Student: An arginine on a target helix meets two binder tyrosines, hydrogen-bonding to one and lying against the other. The target is a Sigma-70 family RNA polymerase sigma factor from Eubacteriales: MDENELIRRSKEGDTESFSQLVLIYERRIINYAFRMLRDQNDAEDAAQEAFLRAYRKLDSFNGDAAFSTWLYTILNNICLDILRKRKRSGEHAQVSINQSSADDDEYEIQIEDSSPGPYDSYRKKAAMKALEAAIEKLSDEHKAVIVMRDIHGLEYDEIAKVTGTSLGTVKSRISRARIALRKILEEDRELFT

The starting minibinder is: MTDEEYDKYIEKHKKYILELAKENDIDLTPKQAKIFAYIMGGSFEDPIDEEEFKEGIKKLLGV

In silico complex, binder last:
């Protein structure tokens, strides 16, 4: 059953069809939330809240944007609220740069153990670890656009809708985020050359 | 640069990364190579010089 049919049936109250939409998107949504919040419980809670809001507001979804873009918008607002709450309470402490996401999926950058053979998994593992660590050193603003664009593959106009900014602002922010990320990677890689 | 020119630029860099990895027995997936092409190749508005890009990729991969 294609996604448009799932959306249509979900609007008619078919909860099983909405559960299928959740299965399509849940890993992406949790991965984005974890990268932003760096707390597995908060990420899972944010993802659950995003799907609950999407279900309650589904009648207002008019297809002006892709369903995924609309879902990212809901999730991003929830993540911002959590981050603001942390600032008000002074609660959130430093997050370990080497702390990985809890679950393995297509949106994680994980490296398996070494194998005997023609492949040198050490260099792959070092490169991917350096990339993950560098992403975690980015500001929240830069991290968001890197994850949406470079990891999750959202188009520039979709990111503009999610963030509520102009297309020009998105392009400029991605440019500066990549410059910052490249600088971090160059500095960190000195330990592996 | 146009969106189409940028897409070709990214695909060119992705191909270079995959070929370099293969030559050095590094098992990168196409998705991983594309991520590195985006990050190490500069931006839509400020692309990286080709020699600088190649040097950066070799350093990142340890080759």
């Amino acid at each position: 059953m294609d996604e448009n049919e799932l959306i249509r049936r979900s609007k008619e109250g078919d909860t099983e069809s909405f559960s299928q939409l959740v299965l399509i998107y849940e890993r992406r949504i949790i991965n984005y939330a974890f990268r932003m919040l760096r707390d597995q419980n908060d990420a899972e809670d944010a993802a659950q809240e995003a799907f609950l809001r999407a279900y309650r507001k589904l009648d207002s979804f008019n297809g002006d944007a892709a369903f995924s873009t609309w879902l990212y918008t809901i999730l991003n607002n929830i993540c911002l609220d959590i981050l603001r709450k942390r600032k008000r309470s002074g609660e959130h402490a430093q997050v370990s740069i080497n702390q990985s996401s809890a679950d393995d999926d297509e949106y994680e950058i994980q490296i398996e153990d070494s194998s005997p053979g023609p492949y040198d998994s050490y260099r792959k593992k070092a490169a991917m670890k350096a990339l993950e660590a560098a992403i975690e050193k980015l500001s929240d603003e830069h991290k968001a656009v890197i994850v949406m664009r470079d990891i999750h593959g959202l188009e520039y106009d979709e990111i503009a809708k999610v963030t509520g900014t102009s297309l020009g602002t998105v392009k400029s922010r991605i440019s500066r985020a990549r410059i910052a990320l490249r600088k971090i990677l160059e500095e960190d890689r000195e330990l592996f050359t | 640069m146009t969106d189409e020119e940028y897409d070709k630029y990214i695909e060119k860099h992705k191909k270079y990364i995959l070929e370099l990895a293969k030559e050095n027995d590094i098992d990168l997936t196409p998705k991983q190579a594309k991520i590195f092409a985006y990050i190490m190749g500069g931006s839509f508005e400020d692309p990286i010089d080709e020699e600088e890009f190649k040097e950066g990729i070799k350093k990142l991969l340890g080759v």

Tutor: That arginine is the target's R178. All structures and binding outcomes here are predictions, with no measured affinities behind them.

Student: What about the binder substitutions Y6→W and L61→E? Y6 makes that hydrogen bond, and L61 grazes target R123, A127 and R189.

Tutor: The calculation strongly disfavors them, so the start remains the working design. No reliable pose emerges. Either the larger ring or the new charge could be responsible.

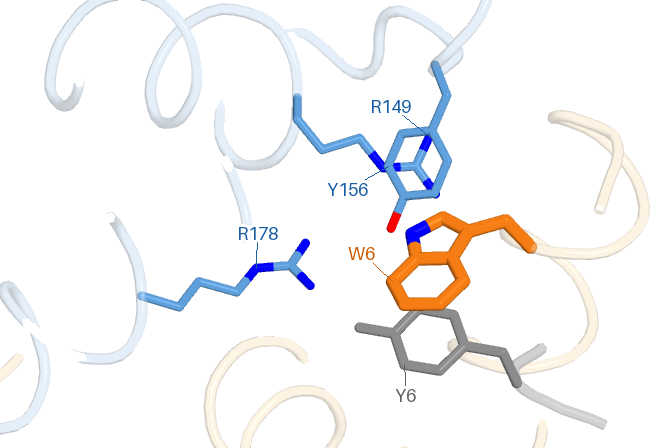
Y6→W overlaid on the earlier pose near target R149, Y156 and R178, with the old side chain gray, the new orange and target residues blue. In every panel, a dashed line is a polar contact in that particular model; only those that persist from model to model count as bonds in the text.

Student: And D49→E, at a loop position with no lasting target contact?

Tutor: Computed binding goes up, making this the working design. E49 also lacks steady contact, so the interface offers no explanation.

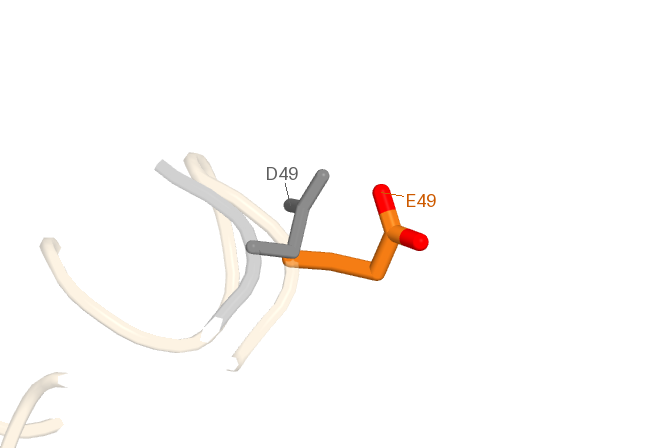
D49→E, with no target residue close enough to draw.

Student: G56 in helix 3 has a backbone hydrogen bond with target R189. What does G56→Q do?

Tutor: It is expected to give a weaker binder and is dropped. Q56 only brushes target E186, and the bond disappears. Perhaps a side chain prevents the close approach glycine allows.

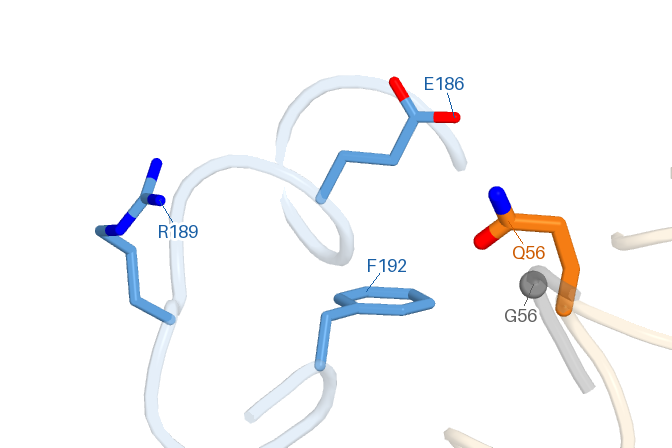
G56→Q near target E186, R189 and F192.

Student: Y38→M comes with E51→K. Y38 in helix 2 rests on target R178, while E51 has no regular partner.

Tutor: This variant is favored, and both substitutions enter the working design. M38 lies against target D150, and K51 stays clear. Flexible methionine may fit better than a rigid ring, though the charge reversal could also contribute.

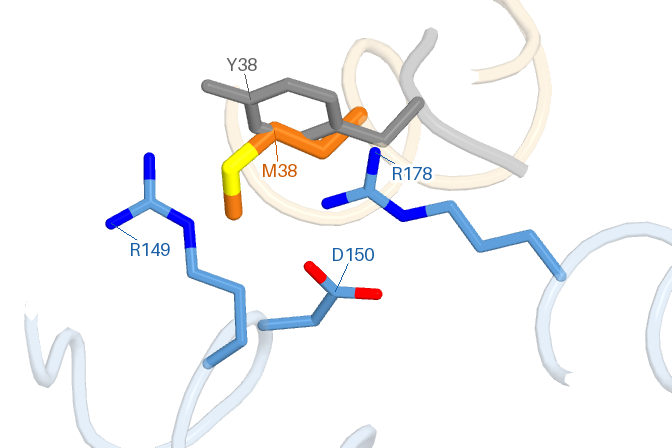
Y38→M near target R149, D150 and R178.

Student: What of H13→V, L28→I and F44→P? H13 makes no steady contact, L28 skims target K124, and loop residue F44 sits against target Y156 and K171.

Tutor: Computed binding falls sharply, with no dependable pose, and none is kept. Proline removes an aromatic surface and constrains the loop, a plausible cause but not an isolated one.

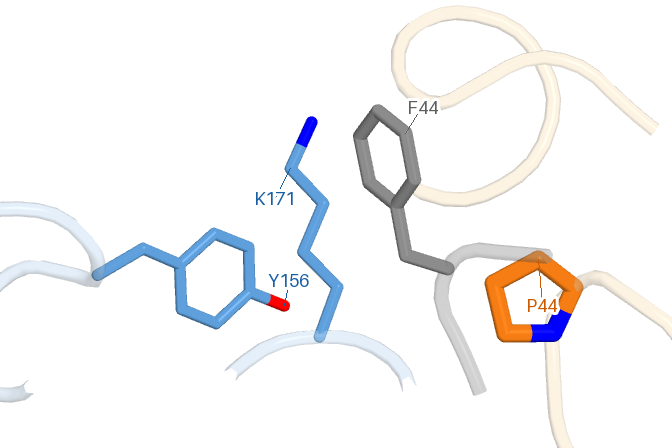
F44→P near target Y156 and K171.

Student: How about D25→E, F36→W and M40→R? D25 lies against the like-charged target D120, F36 covers target A127, M128 and L131, and M40 leans on target R182.

Tutor: The calculation heavily disfavors this variant, and it is discarded. It yields no trustworthy pose. Tryptophan might crowd the nonpolar patch, or the new arginine might repel R182.

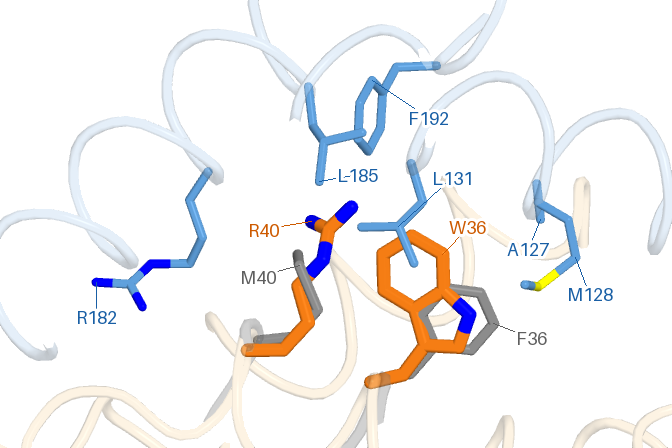
F36→W and M40→R overlaid on the earlier pose near target A127, M128, L131, R182, L185 and F192.

Student: And I35→L with F36→L? I35 contacts target I151, next to the patch under F36.

Tutor: Computed binding goes down, so the working design stands. L35 moves to target L131 and D150, while L36 scarcely reaches L131. Side-chain shape seems to matter here, since both replacements are still hydrophobic.

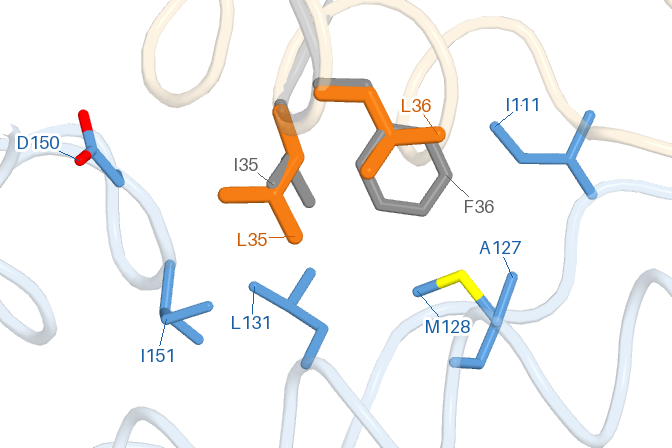
I35→L and F36→L near target I111, A127, M128, L131, D150 and I151.

Student: Take I26→V, S43→H and K59→W. I26 lies on target R123 and K124, S43 hydrogen-bonds to target S175, and K59 touches target F192.

Tutor: A much weaker binder is expected, and all are dropped. V26 keeps its partners, and W59 settles on target L185 and R189. H43 touches target K171 and S175 without the hydrogen bond, suggesting that a small hydroxyl suits this spot.

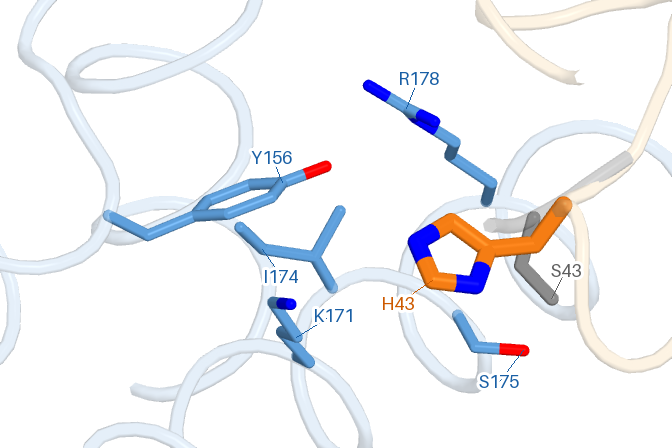
S43→H near target Y156, K171, I174, S175 and R178.

Student: What does F36→M do alone, where the ring covers target A127, M128 and L131?

Tutor: Computed binding is essentially unchanged, and F36 stays. M36 only grazes A127 and M128, but binder M38 and K59 gain backbone hydrogen bonds with target R178 and R189, which may compensate. The ring is apparently not indispensable.

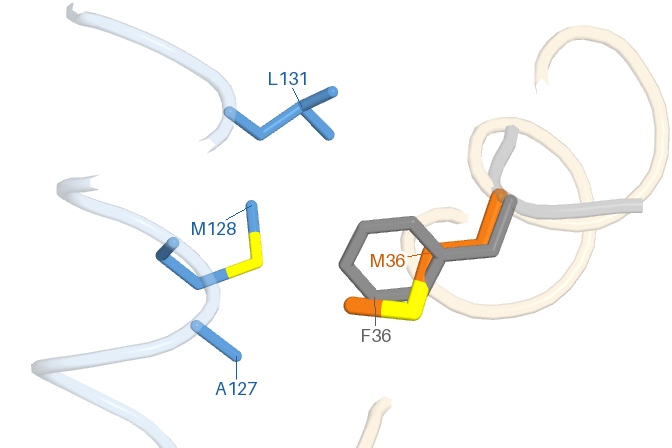
F36→M near target A127, M128 and L131.

Student: And M38→E with V63→E? M38 rests on target D150, and V63 just reaches target R123.

Tutor: The variant is strongly disfavored and set aside. The pose shifts, and E63 finds no steady partner. E38 forms a salt bridge with target R178 but also sits near D150, where repulsion may outweigh that gain.

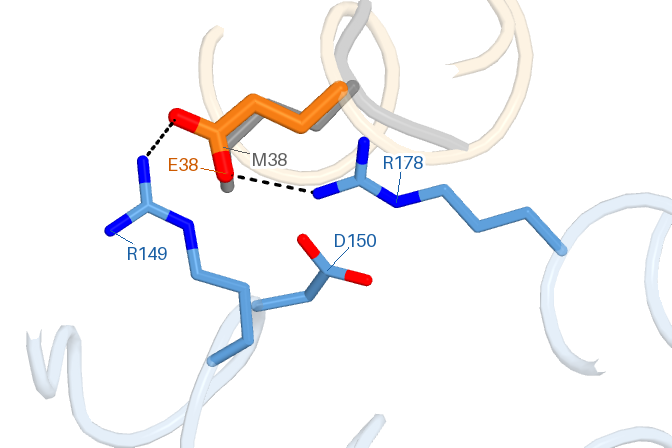
M38→E near target R149, D150 and R178.

Student: What about F44→Y and K59→R? F44 contacts target Y156 and K171, and K59 contacts target F192.

Tutor: The calculation has no real preference, so neither is adopted. Y44 retains Y156. R59 lies against target R189 with a backbone hydrogen bond, a gain that their like charges may offset.

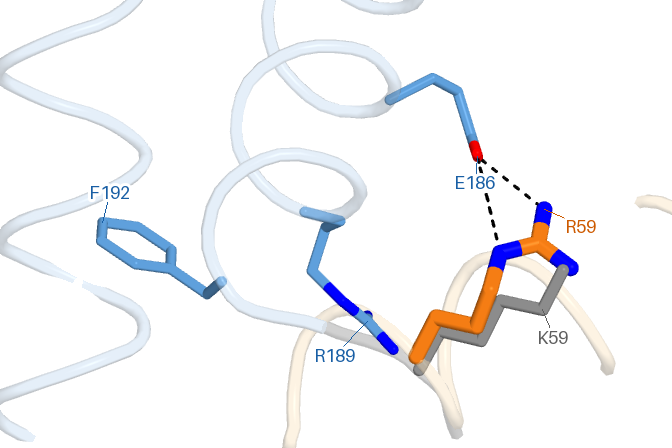
K59→R near target E186, R189 and F192.

Student: Consider I35→V, I39→L and V63→L. I35 meets target I151, and V63 skims target R123. I39 touches target L131, D150 and L181, with a backbone hydrogen bond to R182.

Tutor: Computed binding drops steeply, and nothing carries forward. L63 rests on R123, but V35 only brushes the target. L39 adds target I146 yet loses the R182 bond. Helix 2 may depend on the precise fit of its isoleucines.

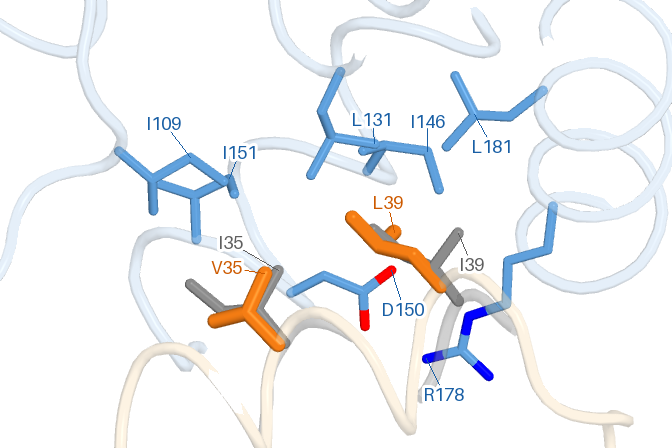
I39→L and I35→V near target I109, L131, I146, D150, I151, R178 and L181.

Student: And K59→I alone, replacing the lysine against target F192?

Tutor: It is disfavored, so lysine remains. I59 contacts target R189, including a backbone hydrogen bond, and binder E52 gains a salt bridge to target R182. However, binder I39 loses its bond to R182, which may cost more.

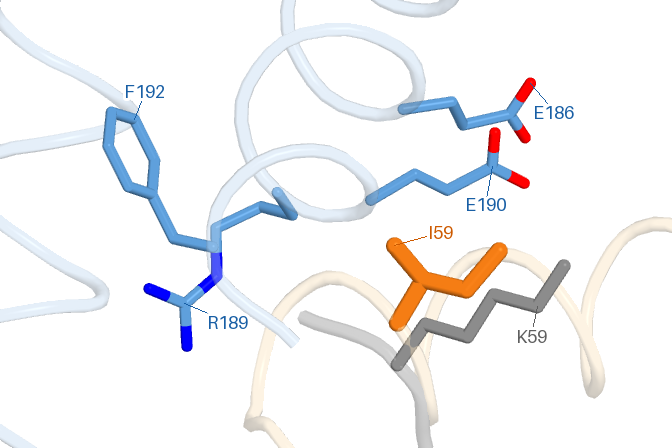
K59→I near target E186, R189, E190 and F192.

Student: M40 and I48 both lean on target R182. What happens with M40→Y and I48→D?

Tutor: This is expected to be a weaker binder and is not retained. Y40 touches target R182 and L185, but D48 forms no lasting contact, despite its opposite charge. Nonpolar packing along the arginine may be the better use of position 48.

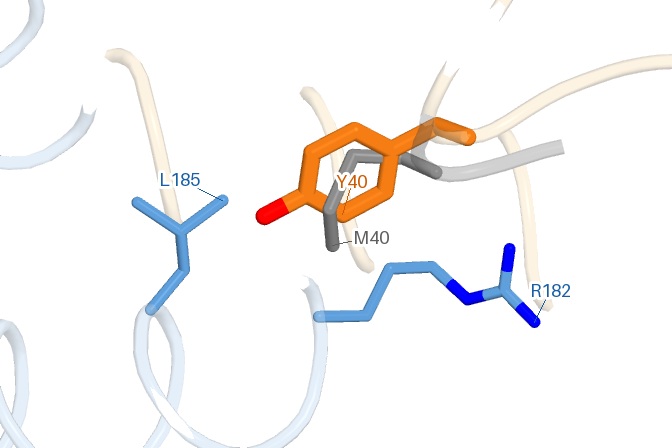
M40→Y near target R182 and L185.

Student: How do M38→L and S43→K fare? M38 lies on target D150, and S43 hydrogen-bonds to target S175.

Tutor: Computed binding goes far down, and both are dropped. The pose moves: L38 contacts target D150 and R178, while K43 leaves S175 for target I179. Binder I39 and G42 lose backbone hydrogen bonds to target R182 and R178. Again, a larger residue at 43 may be disruptive.

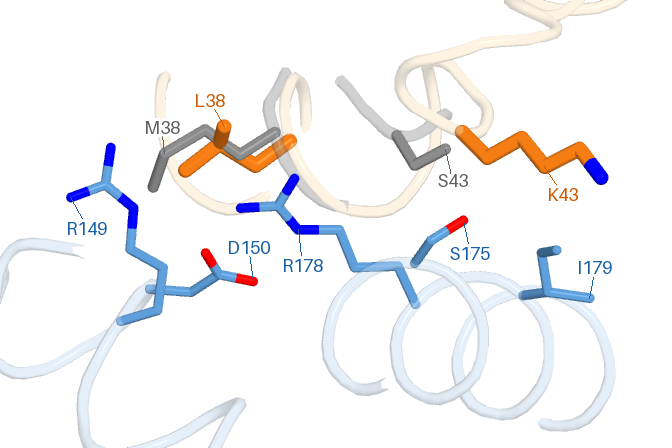
S43→K and M38→L near target R149, D150, S175, R178 and I179.

Student: And Y6→V, A21→S and E45→D? Y6 hydrogen-bonds to target R178, A21 has no steady contact, and E45 grazes target K171.

Tutor: The calculation favors them, and they join the working design. V6 lightly touches target Y156, D45 brushes target S175, and S21 stays clear. Binder D3 gains a salt bridge with target K171, and binder K31 engages target E112 and the I151 backbone. No single substitution can take credit, but the tyrosine's hydrogen bond appears dispensable.

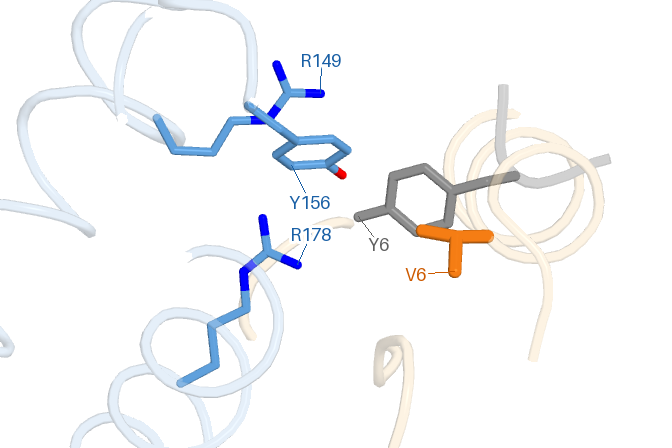
Y6→V near target R149, Y156 and R178.

Student: Which design comes out best overall?

Tutor: That last variant, predicted to bind far more strongly than the start, with a confidently modelled interface. It carries Y6→V, A21→S, Y38→M, E45→D, D49→E and E51→K: MTDEEVDKYIEKHKKYILELSKENDIDLTPKQAKIFAMIMGGSFDDPIEEKEFKEGIKKLLGV

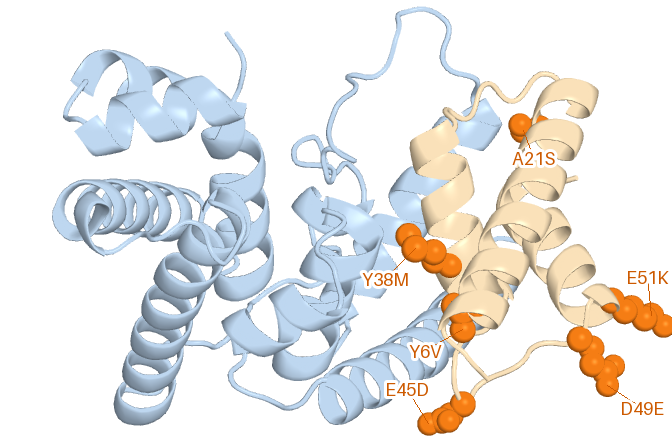
The final complex, with the target pale blue, the binder pale orange and side chains differing from the start as orange spheres.

Student: So what does this target want from a binder?

Tutor: The predictions favor a closely fitted, nonpolar face on binder helix 2: I35 against target I111 and I151, phenylalanine or methionine at 36 by A127 and M128, M38 against D150, and I39 against L181. Around it, they favor binder M40 and I48 along target R182, a small hydroxyl at 43 for S175, an aromatic ring at 44 for Y156, glycine at 56, and lysine or arginine at 59. Binder D3, K31 and D46 supply salt bridges to target K171, D113 and R182.

They argue against an acid beside target D150, a positive charge facing R182, bulk at binder position 43, proline at 44, and reshaping the isoleucines of helix 2. Those cautions come from combined substitutions, so each remains an inference.